# Substitutions in an antibody against an HTH marR-type domain-containing protein

Target, HTH marR-type domain-containing protein from Alphaproteobacteria (possibly one domain of it): MADLLDRVAQTSSRPRYAFMVLSLIAEIARPDGSAGPFILREGRTTLLRDWLCDALAPMGARDPKRLMLAEKVRLDLLSSGRAPAEPAAAQAVIAAEVHERIRKSGKTNLSRAVSELVQAGLVRRHYQGFRVDHQNRGAGRHAVYTLVGGARCLMGRSAAMHQPAPPGRSETRQGELRLN

Starting binder, an antibody Fv, each chain numbered sequentially: VH: EVQLQESGPSLVKPSQTLSLTCSVTGDSEKYLRRSWIRKFPGNKLEYMGYITYEGDTFYHPSLKSRISITRDTSKNQYYLQLNSVTTEDTATYYCARGLNDYWGQGTSVTVSS VL: DIVLTQSPATLSVTPGDSVSLSCRASQSVDDDLHWYQQKSHESPRLLIKYADERASGIPSRFSGSGSGTDFTLSINSVETEDFGMYFCQQIDDEPFTFGGGTKLEIK

The two are predicted to dock like this:
């Protein structure tokens, strides 16, 4: 654990965020350490990257930053002539664009954090799914993230923390993962 | 102050094994992966593979049957072995840190009878 | 393998000109694209990481932009030390392929 924290701090521009990404992947990973490209939660199938972005999203509906973004979007749409004249339709277009910008920002933050973790040898990344055609290349990409190296210690810790064992379950201690 | 330096033979005969060493000094980021990359005549770069701090490797699929990347962490050295070379393996070989912020000076290898 | 296509293959300019170099990926690589400079008889040097972030010690006349499949390296007011080869590399999906390069040469 200490080596993992040091390794993340050494290679990530946002160590706390990167560690949260690792922890979330460990929560849903298969026994081989891989997660994605889809996850199933509460009967709902979601792309791994979308789920991670949602779990890491910092803004609620009343967050000042979200309100500021909504106003910026409104001004941008008006200046470009893309806002519908009807107020209800204009509000729907603004709301859709706000969601799109938040999603893009969250995916950018996630992508850079994962790339830093790949550089650190803690995540291996590859893609599954259908080929993407010309204009929307990347839109259908289905990422698989696999915990590797020292990051695998989080899988054992997550299993141990899934349900804290009562005294009679002390034998449920997970096999301790090798650390560097 | 990070320095990477490749060493090994400059001439290898076809069907022989190419063996190169990467020596690293001044690097405090010991957890970063180490890459081998080569540049063919004509300026084409090929990513050959990497080794992680834990010793896990990736090899380019076209090389997988004949490449080996290993390390000695106590010497801070990384090794490339490429078996059964042909003239198509003539290139300048580089080791690099991470993906890929520091590169060695490169070593030119010619495969020729 | 993700194919990176760089254009133009050769770009002849006079010092002081501003230029743009293109790298196009065969599929989206998000912003996982790096740019390198390689001068004659030197090793490649990392210029831009993650499409738009200058590496340490790189002059501000270099900038990168793009995401997905289309990427641009811009050099404002080319200096004599900038002539050489420029390569892009994607680090999105293994193998981490390189583009074919653009040669920046003096006119």
């Amino acid at each position: 654990m200490a080596d993992l924290l040091d390794r993340v701090a050494q290679t990530s521009s946002r160590p706390r965020y990167a560690f949260m990404v690792l922890s979330l992947i460990a929560e849903i990973a298969r026994p081989d350490g891989s997660a994605g490209p889809f996850i199933l939660r509460e009967g709902r199938t979601t792309l791994l990257r979308d789920w991670l972005c949602d779990a890491l999203a910092p803004m609620g509906a009343r967050d000042p930053k979200r309100l500021m973004l909504a106003e910026k979007v409104r001004l941008d749409l008006l200046s470009s002539g893309r806002a519908p004249a009807e107020p209800a339709a204009a509000q729907a277009v603004i709301a859709a664009e706000v969601h799109e910008r938040i999603r893009k920002s969250g995916k950018t933050n996630l992508s850079r954090a994962v790339s830093e973790l790949v550089q650190a040898g803690l995540v291996r990344r590859h893609y599954q799914g259908f080929r993407v055609d010309h204009q929307n290349r990347g839109a259908g990409r289905h990422a698989v993230y696999t915990l590797v190296g020292g990051a695998r210690c989080l899988m054992g810790r997550s299993a141990a923390m899934h349900q804290p064992a009562p005294p009679g379950r002390s034998e449920t201690r997970q096999g301790e993962l090798r650390l560097n | 102050e990070v320095q990477l330096q490749e060493s090994g033979p400059s001439l290898v005969k076809p069907s022989q094994t190419l063996s190169l060493t990467c020596s690293v000094t001044g690097d405090s980021e010991k957890y970063l992966r180490r890459s081998w990359i080569r540049k063919f005549p004509g300026n084409k770069l090929e990513y050959m593979g990497y080794i992680t701090y834990e010793g896990d490797t990736f090899y380019h699929p076209s090389l997988k049957s004949r490449i080996s990347i290993t390390r000695d962490t106590s010497k801070n050295q990384y090794y490339l072995q490429l078996n059964s070379v042909t003239t198509e393996d003539t290139a300048t070989y580089y080791c690099a840190r991470g993906l890929n912020d520091y590169w060695g000076q490169g070593t030119s290898v010619t495969v020729s009878s | 393998d993700i194919v990176l296509t760089q254009s133009p293959a050769t770009l002849s300019v006079t010092p002081g000109d501003s230029v743009s170099l293109s790298c196009r990926a065969s599929q989206s690589v998000d912003d996982d694209l790096h740019w390198y400079q390689q001068k004659s008889h030197e090793s490649p040097r990392l210029l831009i990481k993650y499409a738009d972030e200058r590496a340490s010690g790189i002059p501000s006349r270099f900038s990168g932009s793009g995401s997905g499949t289309d990427f641009t390296l811009s050099i404002n007011s080319v200096e004599t030390e900038d002539f050489g080869m420029y390569f892009c590399q994607q680090i999105d999906d293994e193998p981490f392929t390189f583009g074919g390069g653009t040669k920046l040469e003096i006119k």

The structures here, and the direction of every binding change, are computed predictions that no measurement has confirmed.

## Trial 1: VH Glu54→Asp

Would you keep the VH Glu54→Asp variant or drop it?

Result: Keep it; binding is predicted to improve. Asp54 joins the template.

Residue 54 sits in CDR-H2. Glu54 forms a salt bridge with target Arg7, packs against target Gly149 and hydrogen-bonds to the backbone of target Gly150. Asp54 keeps all three contacts with a side chain one carbon shorter. Elsewhere, VH Tyr31 gains a hydrogen bond to target Asp6. The shorter acid may simply fit better here, since the charge is the same, but the contacts at residue 54 itself don't show why.

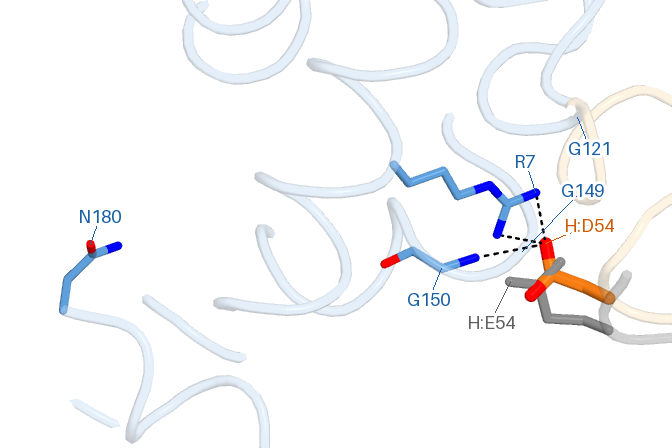
VH Glu54→Asp beside target Arg7, Gly149 and Gly150, with the old side chain in gray, the new one in orange and the target's residues in blue. Dashes in these pictures mark polar contacts in a single prediction; only those that persist from model to model count as bonds in the text.

## Trial 2: VH Tyr53→Asp + VL Glu94→Gln

Would the VH Tyr53→Asp + VL Glu94→Gln variant bind the target less well than the template?

Result: Yes, far less well by prediction. The template stands.

In the template, VH Tyr53 (CDR-H2) lays its ring against target Arg7, and VL Glu94 (CDR-L3) forms a salt bridge with target Arg124. The variant has no reliably modelled placement on the target, so there are no new contacts to read. Glutamine is close to glutamate in size but uncharged, so it cannot keep the salt bridge, while aspartate gives up the aromatic ring at 53. Either loss could matter, and the pair does not separate them.

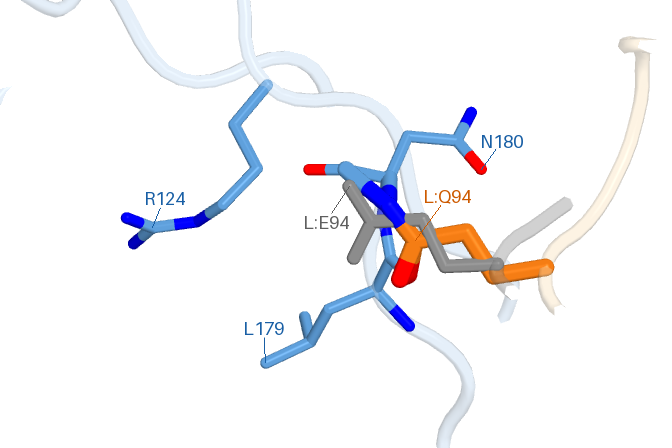
VL Glu94→Gln near target Arg124.

## Trial 3: VL Tyr50→Leu

Could VL Tyr50→Leu boost the avidity of the binder for the target?

Result: No, it likely reduces binding, according to the prediction. Tyr50 stays in the template.

Tyr50, in CDR-L2, packs on target Arg112 and Ser115 and hydrogen-bonds to target Gln119. Leu50 only grazes the same three residues. VL Ile91 picks up some packing on Gln119, which does not appear to make up the difference. Leucine has neither an aromatic ring nor a hydroxyl group, so it probably suits this polar patch less well than tyrosine does.

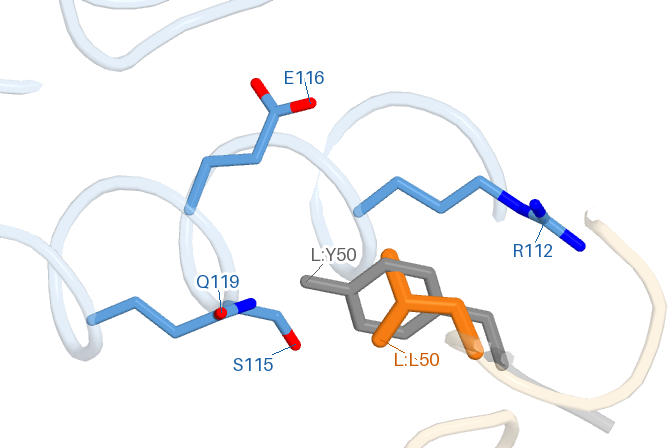
VL Tyr50→Leu beside target Arg112, Ser115 and Gln119.

## Trial 4: VH Arg33→Lys + VH Thr52→Leu

Would VH Arg33→Lys + VH Thr52→Leu likely compromise the hold of the binder on the target?

Result: Yes, the hold is predicted to weaken greatly. The template is unchanged.

Arg33, in CDR-H1, packs on target Val118 and Gln119. Its side chain hydrogen-bonds to the backbone of Val118, and its own backbone pairs with that of Gln119. Thr52, in CDR-H2, packs on target Gly121. With both substitutions in place, the model gives no dependable view of how the binder sits. Lysine keeps the positive charge but has a slimmer end group, and leucine swaps a small polar side chain for a larger greasy one. The trial cannot say which change does the harm.

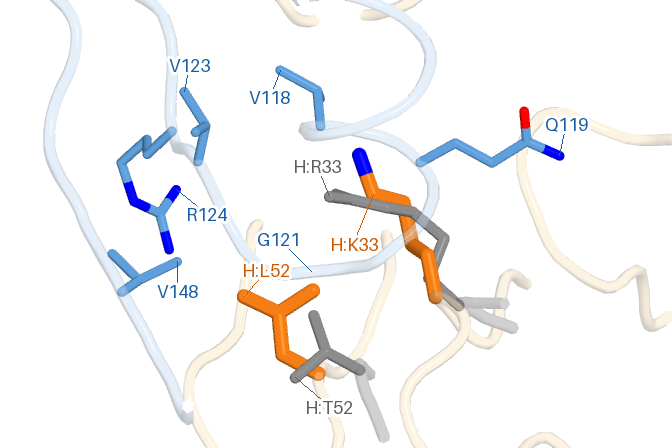
VH Arg33→Lys and VH Thr52→Leu near target Val118, Gln119 and Gly121.

## Trial 5: VH Asp54→Trp + VL Ile91→Phe

Would the VH Asp54→Trp + VL Ile91→Phe variant be preferred over the template for engaging the target?

Result: No, the template is predicted to bind far better.

Asp54 is the residue adopted in the first trial, with its salt bridge to target Arg7, its packing on Gly149 and its hydrogen bond to the backbone of Gly150. VL Ile91, in CDR-L3, reaches target Arg125 through a backbone hydrogen bond. The variant's position on the target cannot be modelled with confidence. Tryptophan is large and carries no negative charge, so it cannot form the salt bridge with Arg7. Phenylalanine also adds bulk at 91, and its share of the loss is unknown.

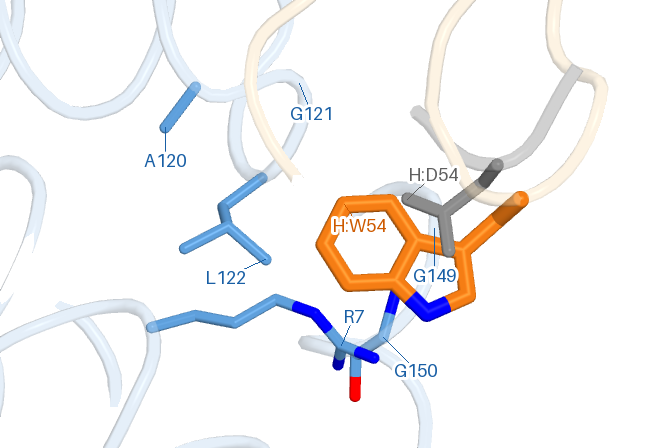
VH Asp54→Trp near target Arg7, Gly149 and Gly150.

## Trial 6: VH Asp56→Thr + VL Asp31→Glu

Evaluate how VH Asp56→Thr + VL Asp31→Glu affects this binder compared with the template.

Result: It probably underperforms the template by a wide margin, as predicted.

VH Asp56, in CDR-H2, makes only slight contact with target Val148 and Gly149. VL Asp31, in CDR-L1, forms a salt bridge with target Arg112. No trustworthy arrangement emerges for the variant. Glutamate preserves the charge at 31, so any harm there would more likely come from its extra length. Threonine removes a charge at 56, where the template has little contact to lose. The contacts do not settle which substitution is responsible.

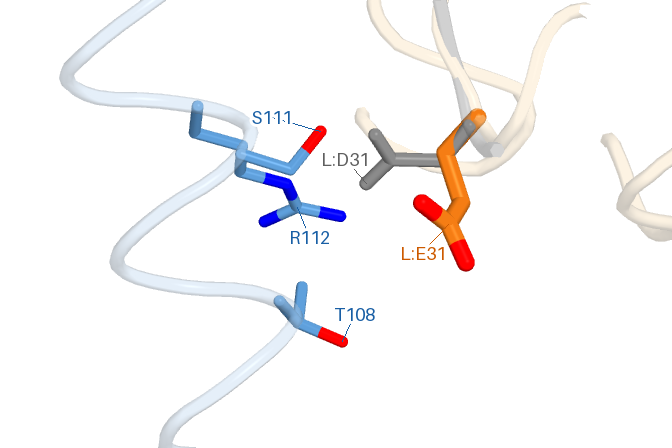
VL Asp31→Glu near target Arg112, with Thr108 and Ser111.

## Trial 7: VH Gly98→Asp

Would you keep the VH Gly98→Asp variant or drop it?

Result: Drop it; binding is predicted to suffer badly.

Gly98 lies in CDR-H3 and only lightly touches target Gln119, so the size of the drop is not explained by a lost contact. The variant's pose on the target is too uncertain to interpret. Glycine has no side chain, and aspartate brings both bulk and a negative charge. One plausible reading is that this tight spot in the loop has no room for a side chain.

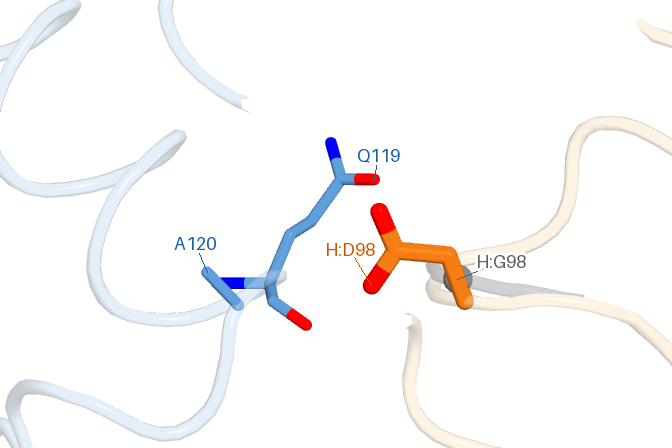
VH Gly98→Asp, laid onto the earlier design's pose, beside target Gln119 and Ala120.

## Trial 8: VH Leu32→Ile

Would the VH Leu32→Ile variant bind the target less well than the template?

Result: Yes, less well, the prediction says. Leu32 is retained.

Leu32, in CDR-H1, packs on target Thr11 and Gln119. Ile32 loses its contact with Thr11 and keeps only a faint one with Gln119. The two side chains are equally greasy and contain the same number of carbons, but isoleucine branches closer to the backbone. Shape, rather than hydrophobicity, therefore seems the likelier cause.

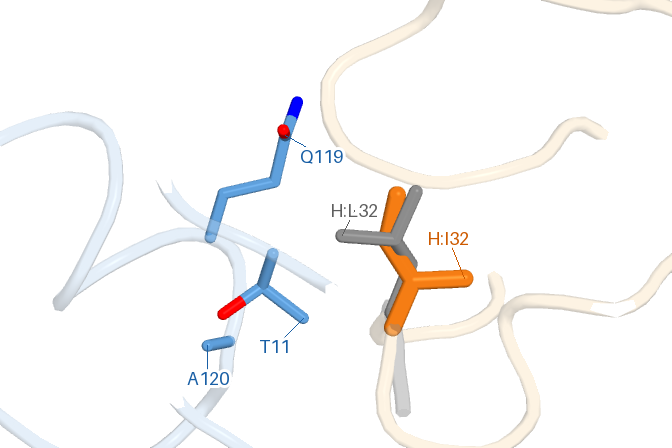
VH Leu32→Ile beside target Thr11 and Gln119.

## Trial 9: VL Asp30→Gly + VL Asp93→Asn

Could VL Asp30→Gly + VL Asp93→Asn boost the avidity of the binder for the target?

Result: No, it likely reduces binding, and the predicted loss is large.

Asp30, in CDR-L1, forms a salt bridge with target Arg49, and Asp93, in CDR-L3, packs on target Tyr127. Gly30 makes no lasting contact with the target, and Asn93 merely brushes target Arg125. VL Asp92 does gain a salt bridge with Arg125. The variant gives up two negative charges on a surface rich in arginine, which probably costs more than that gain returns. How the cost divides between the two positions is unresolved.

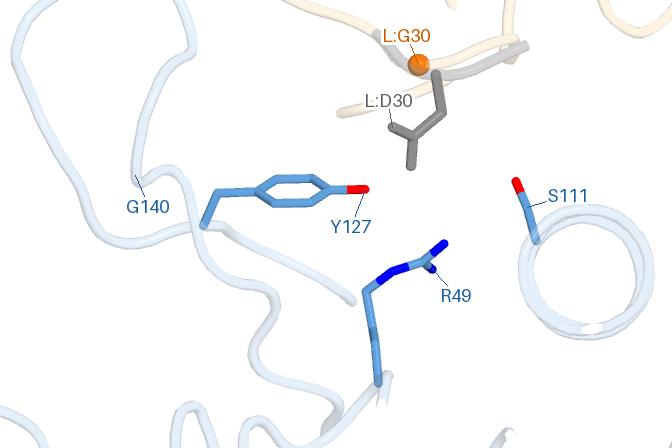
VL Asp30→Gly near target Arg49 and Tyr127.

## Trial 10: VH Gly98→Leu + VL Asp30→Tyr

Would VH Gly98→Leu + VL Asp30→Tyr likely compromise the hold of the binder on the target?

Result: Yes, likely compromising it severely, by prediction.

Gly98 again starts from its light touch on target Gln119, and Asp30 from its salt bridge with target Arg49. The modelled complex is too unsure to show what replaces them. Leucine puts a side chain where glycine has none, and tyrosine lacks the negative charge that pairs with Arg49. Both changes look unfavorable, but this trial does not weigh one against the other.

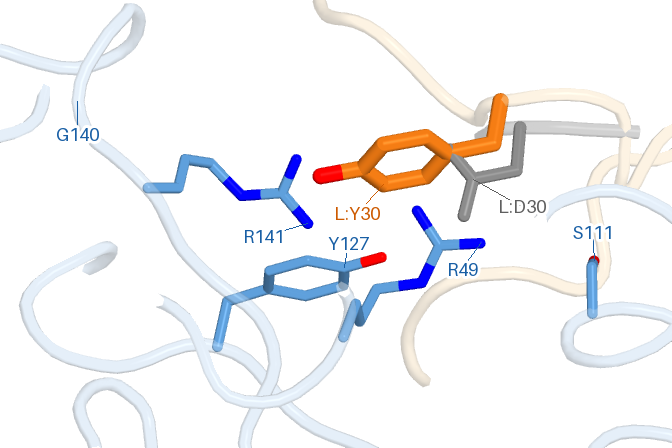
VL Asp30→Tyr near target Arg49 and Arg141.

## Trial 11: VH Thr52→Tyr

Would the VH Thr52→Tyr variant be preferred over the template for engaging the target?

Result: No, the template is predicted to bind much better.

Thr52 packs on target Gly121, a loop residue with no side chain of its own. With tyrosine there, the model no longer settles on a credible placement. Tyrosine is much larger than threonine, so crowding against the target is a reasonable inference. This substitution is made alone, so the predicted loss belongs to position 52.

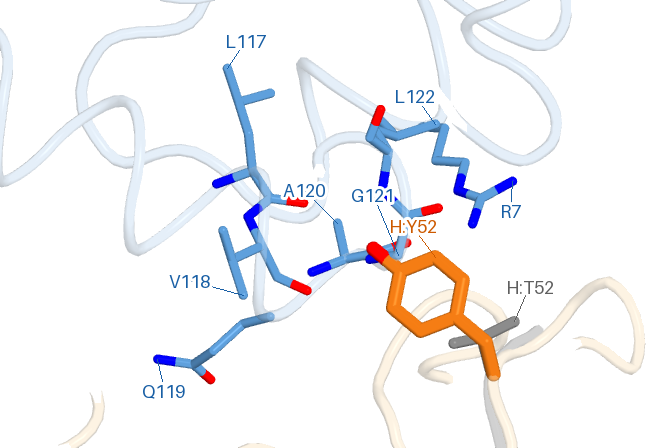
VH Thr52→Tyr, laid onto the earlier design's pose, near target Gly121 and Gln119.

## Trial 12: VH Asp56→Asn + VL Tyr50→Ser

Evaluate how VH Asp56→Asn + VL Tyr50→Ser affects this binder compared with the template.

Result: It probably underperforms the template, with a large predicted loss.

Asp56 has only its marginal contact with target Val148 and Gly149. Tyr50 has more to lose: packing on target Arg112 and Ser115, and a hydrogen bond to Gln119. The variant yields no interface that can be read reliably. Serine keeps a hydroxyl group but is far too small to replace the ring, which may explain part of the drop. Asparagine's contribution at 56 remains open.

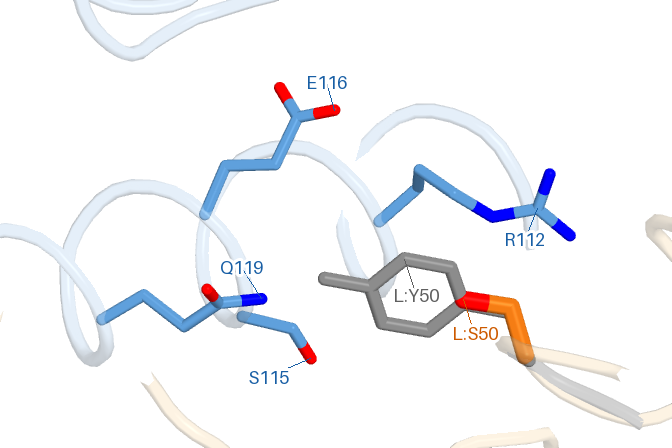
VL Tyr50→Ser, laid onto the earlier design's pose, beside target Arg112, Ser115 and Gln119.

## Trial 13: VH Asp54→Leu

Would you keep the VH Asp54→Leu variant or drop it?

Result: Drop it; binding is predicted to suffer heavily.

Asp54 holds target Arg7 by a salt bridge while also contacting Gly149 and the backbone of Gly150. Leucine has no charge and cannot hydrogen-bond through its side chain, so neither of the polar contacts can survive. The variant's placement is itself in doubt. As a lone substitution, it ties the predicted loss to position 54, and the missing negative charge is the most likely reason.

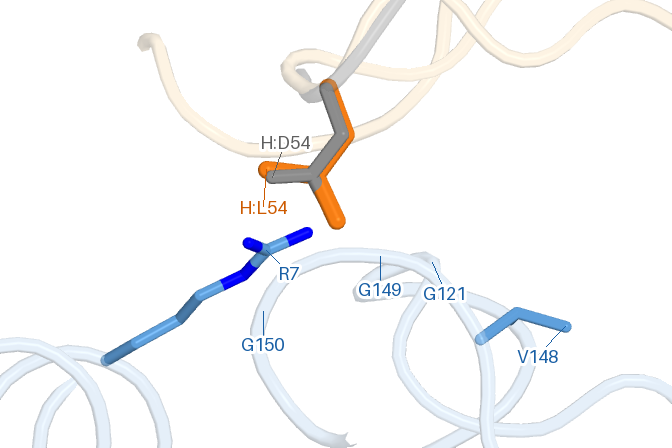
VH Asp54→Leu, laid onto the earlier design's pose, near target Arg7, Gly149 and Gly150.

## Trial 14: VH Leu32→Gly + VH Thr52→Asp

Would the VH Leu32→Gly + VH Thr52→Asp variant bind the target less well than the template?

Result: Yes, far less well in the prediction.

Leu32 packs on target Thr11 and Gln119, and Thr52 on target Gly121. The variant offers no pose firm enough to compare. Glycine removes the whole greasy side chain at 32, so that packing cannot be kept. Aspartate introduces a charge at 52, where the template shows only packing. The two effects cannot be told apart here.

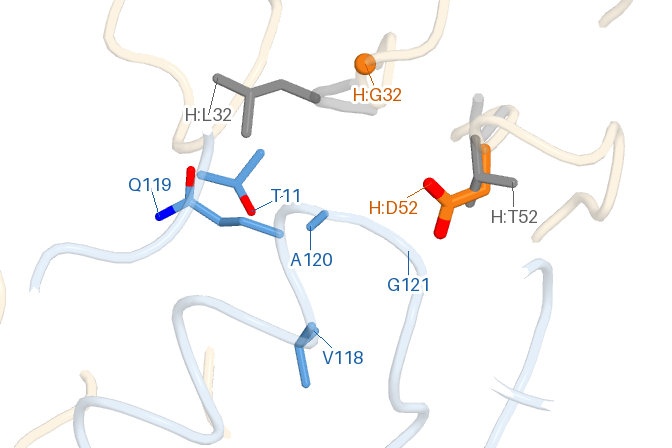
VH Leu32→Gly and VH Thr52→Asp, laid onto the earlier design's pose, near target Thr11, Gln119 and Gly121.

## Trial 15: VH Tyr50→Trp + VL Glu53→Thr

Could VH Tyr50→Trp + VL Glu53→Thr boost the avidity of the binder for the target?

Result: No, it likely reduces binding, according to the prediction.

VH Tyr50, in CDR-H2, scarcely meets target Arg124, whereas Trp50 packs on it. VL Glu53, in CDR-L2, forms a salt bridge with target Arg112, whereas Thr53 makes a hydrogen bond instead. One side gains packing and the other loses a charge pair. The lost charge may outweigh the added packing, though the pairing leaves this unproven.

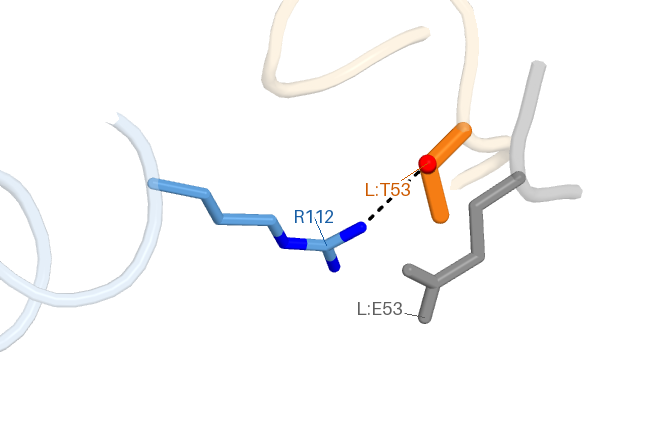
VL Glu53→Thr beside target Arg112.

## Trial 16: VH Arg33→Phe + VL Ile91→Val

Would VH Arg33→Phe + VL Ile91→Val likely compromise the hold of the binder on the target?

Result: Unlikely; the hold is predicted to tighten. Both substitutions enter the template.

Phe33 gives up arginine's side-chain hydrogen bond to the backbone of target Val118. It keeps the packing on Val118 and Gln119 and the backbone pairing with Gln119. Val91 keeps the backbone hydrogen bond to target Arg125. Around them, VL Asp32 gains a hydrogen bond to target Ser111, VL Tyr50 a backbone hydrogen bond to Arg112, and VL Asp92 a salt bridge with Arg125. An aromatic ring may suit the uncharged surface at Val118 better than a charged side chain does, but the improvement belongs to the pair.

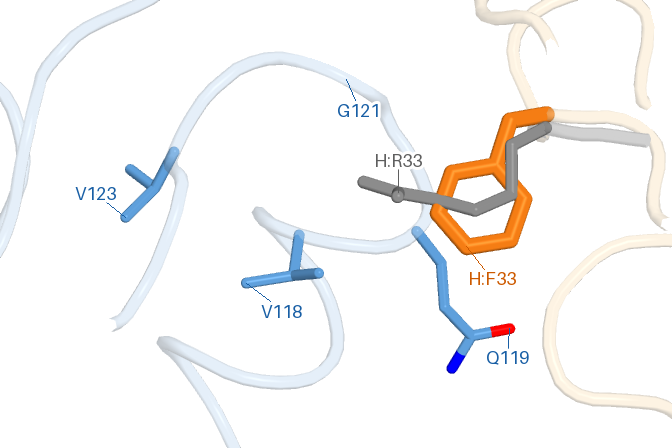
VH Arg33→Phe near target Val118 and Gln119.

## Trial 17: VL Asp93→Glu

Would the VL Asp93→Glu variant be preferred over the template for engaging the target?

Result: No; neither is predicted to bind better. The template keeps Asp93.

In the current template, Asp93 packs on target Tyr127 and forms a salt bridge with target Arg141. Glu93 keeps the packing but not the salt bridge, and VL Tyr50 loses its hydrogen bond to Gln119. These losses would suggest weaker binding, yet the prediction barely moves, and the contacts do not explain why.

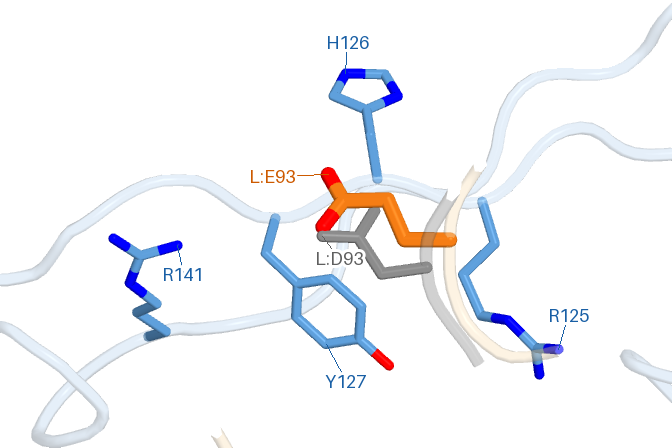
VL Asp93→Glu near target Tyr127 and Arg141.

## The best design

The overall best is the template from Trial 16. It carries VH Glu54→Asp, VH Arg33→Phe and VL Ile91→Val, and is predicted to bind far better than the starting binder.

Final binder: VH: EVQLQESGPSLVKPSQTLSLTCSVTGDSEKYLFRSWIRKFPGNKLEYMGYITYDGDTFYHPSLKSRISITRDTSKNQYYLQLNSVTTEDTATYYCARGLNDYWGQGTSVTVSS VL: DIVLTQSPATLSVTPGDSVSLSCRASQSVDDDLHWYQQKSHESPRLLIKYADERASGIPSRFSGSGSGTDFTLSINSVETEDFGMYFCQQVDDEPFTFGGGTKLEIK

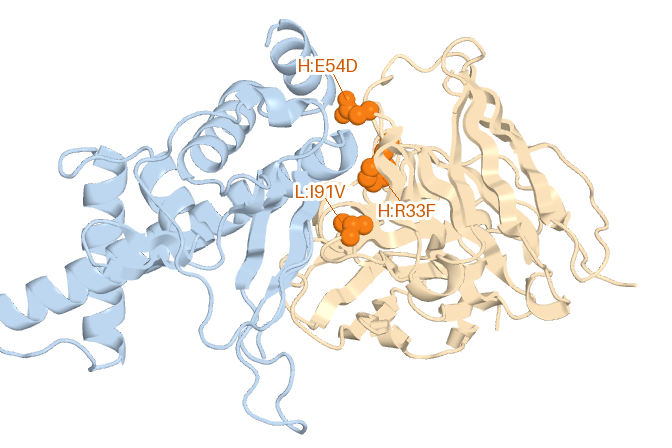
The whole final complex, with the target in pale blue, the binder in pale orange and the side chains that differ from the start as orange spheres.

## What this target wants from a binder

The predictions favor an acidic light chain facing the target's arginines. In the final model, VL Asp30 pairs with target Arg49, Asp31, Asp52 and Glu53 with Arg112, Asp32 and Asp92 with Arg125, and Glu94 with Arg124. Every trial that removes one of these charges does worse, but always alongside a second substitution, so the value of each single charge is uncertain. At VL 93, aspartate and glutamate are predicted to serve equally well.

On the heavy chain, position 54 favors a short acid for target Arg7: aspartate improves on glutamate, and leucine alone is strongly disfavored. Position 32 favors leucine over isoleucine against Thr11 and Gln119. Position 33 seems to accept phenylalanine beside Val118, though that result is shared with valine at VL 91. VL Tyr50 is worth keeping for its ring and its hydrogen bond to Gln119, since leucine alone already weakens predicted binding.

The clearest things to avoid are a bulky side chain at VH 52, where tyrosine alone is predicted to be very costly, and aspartate at VH 98, where glycine is favored and leucine also appears in a failing pair. VH Asp56 is best left alone for now: both trials that change it fare far worse, but each also alters an important light-chain contact.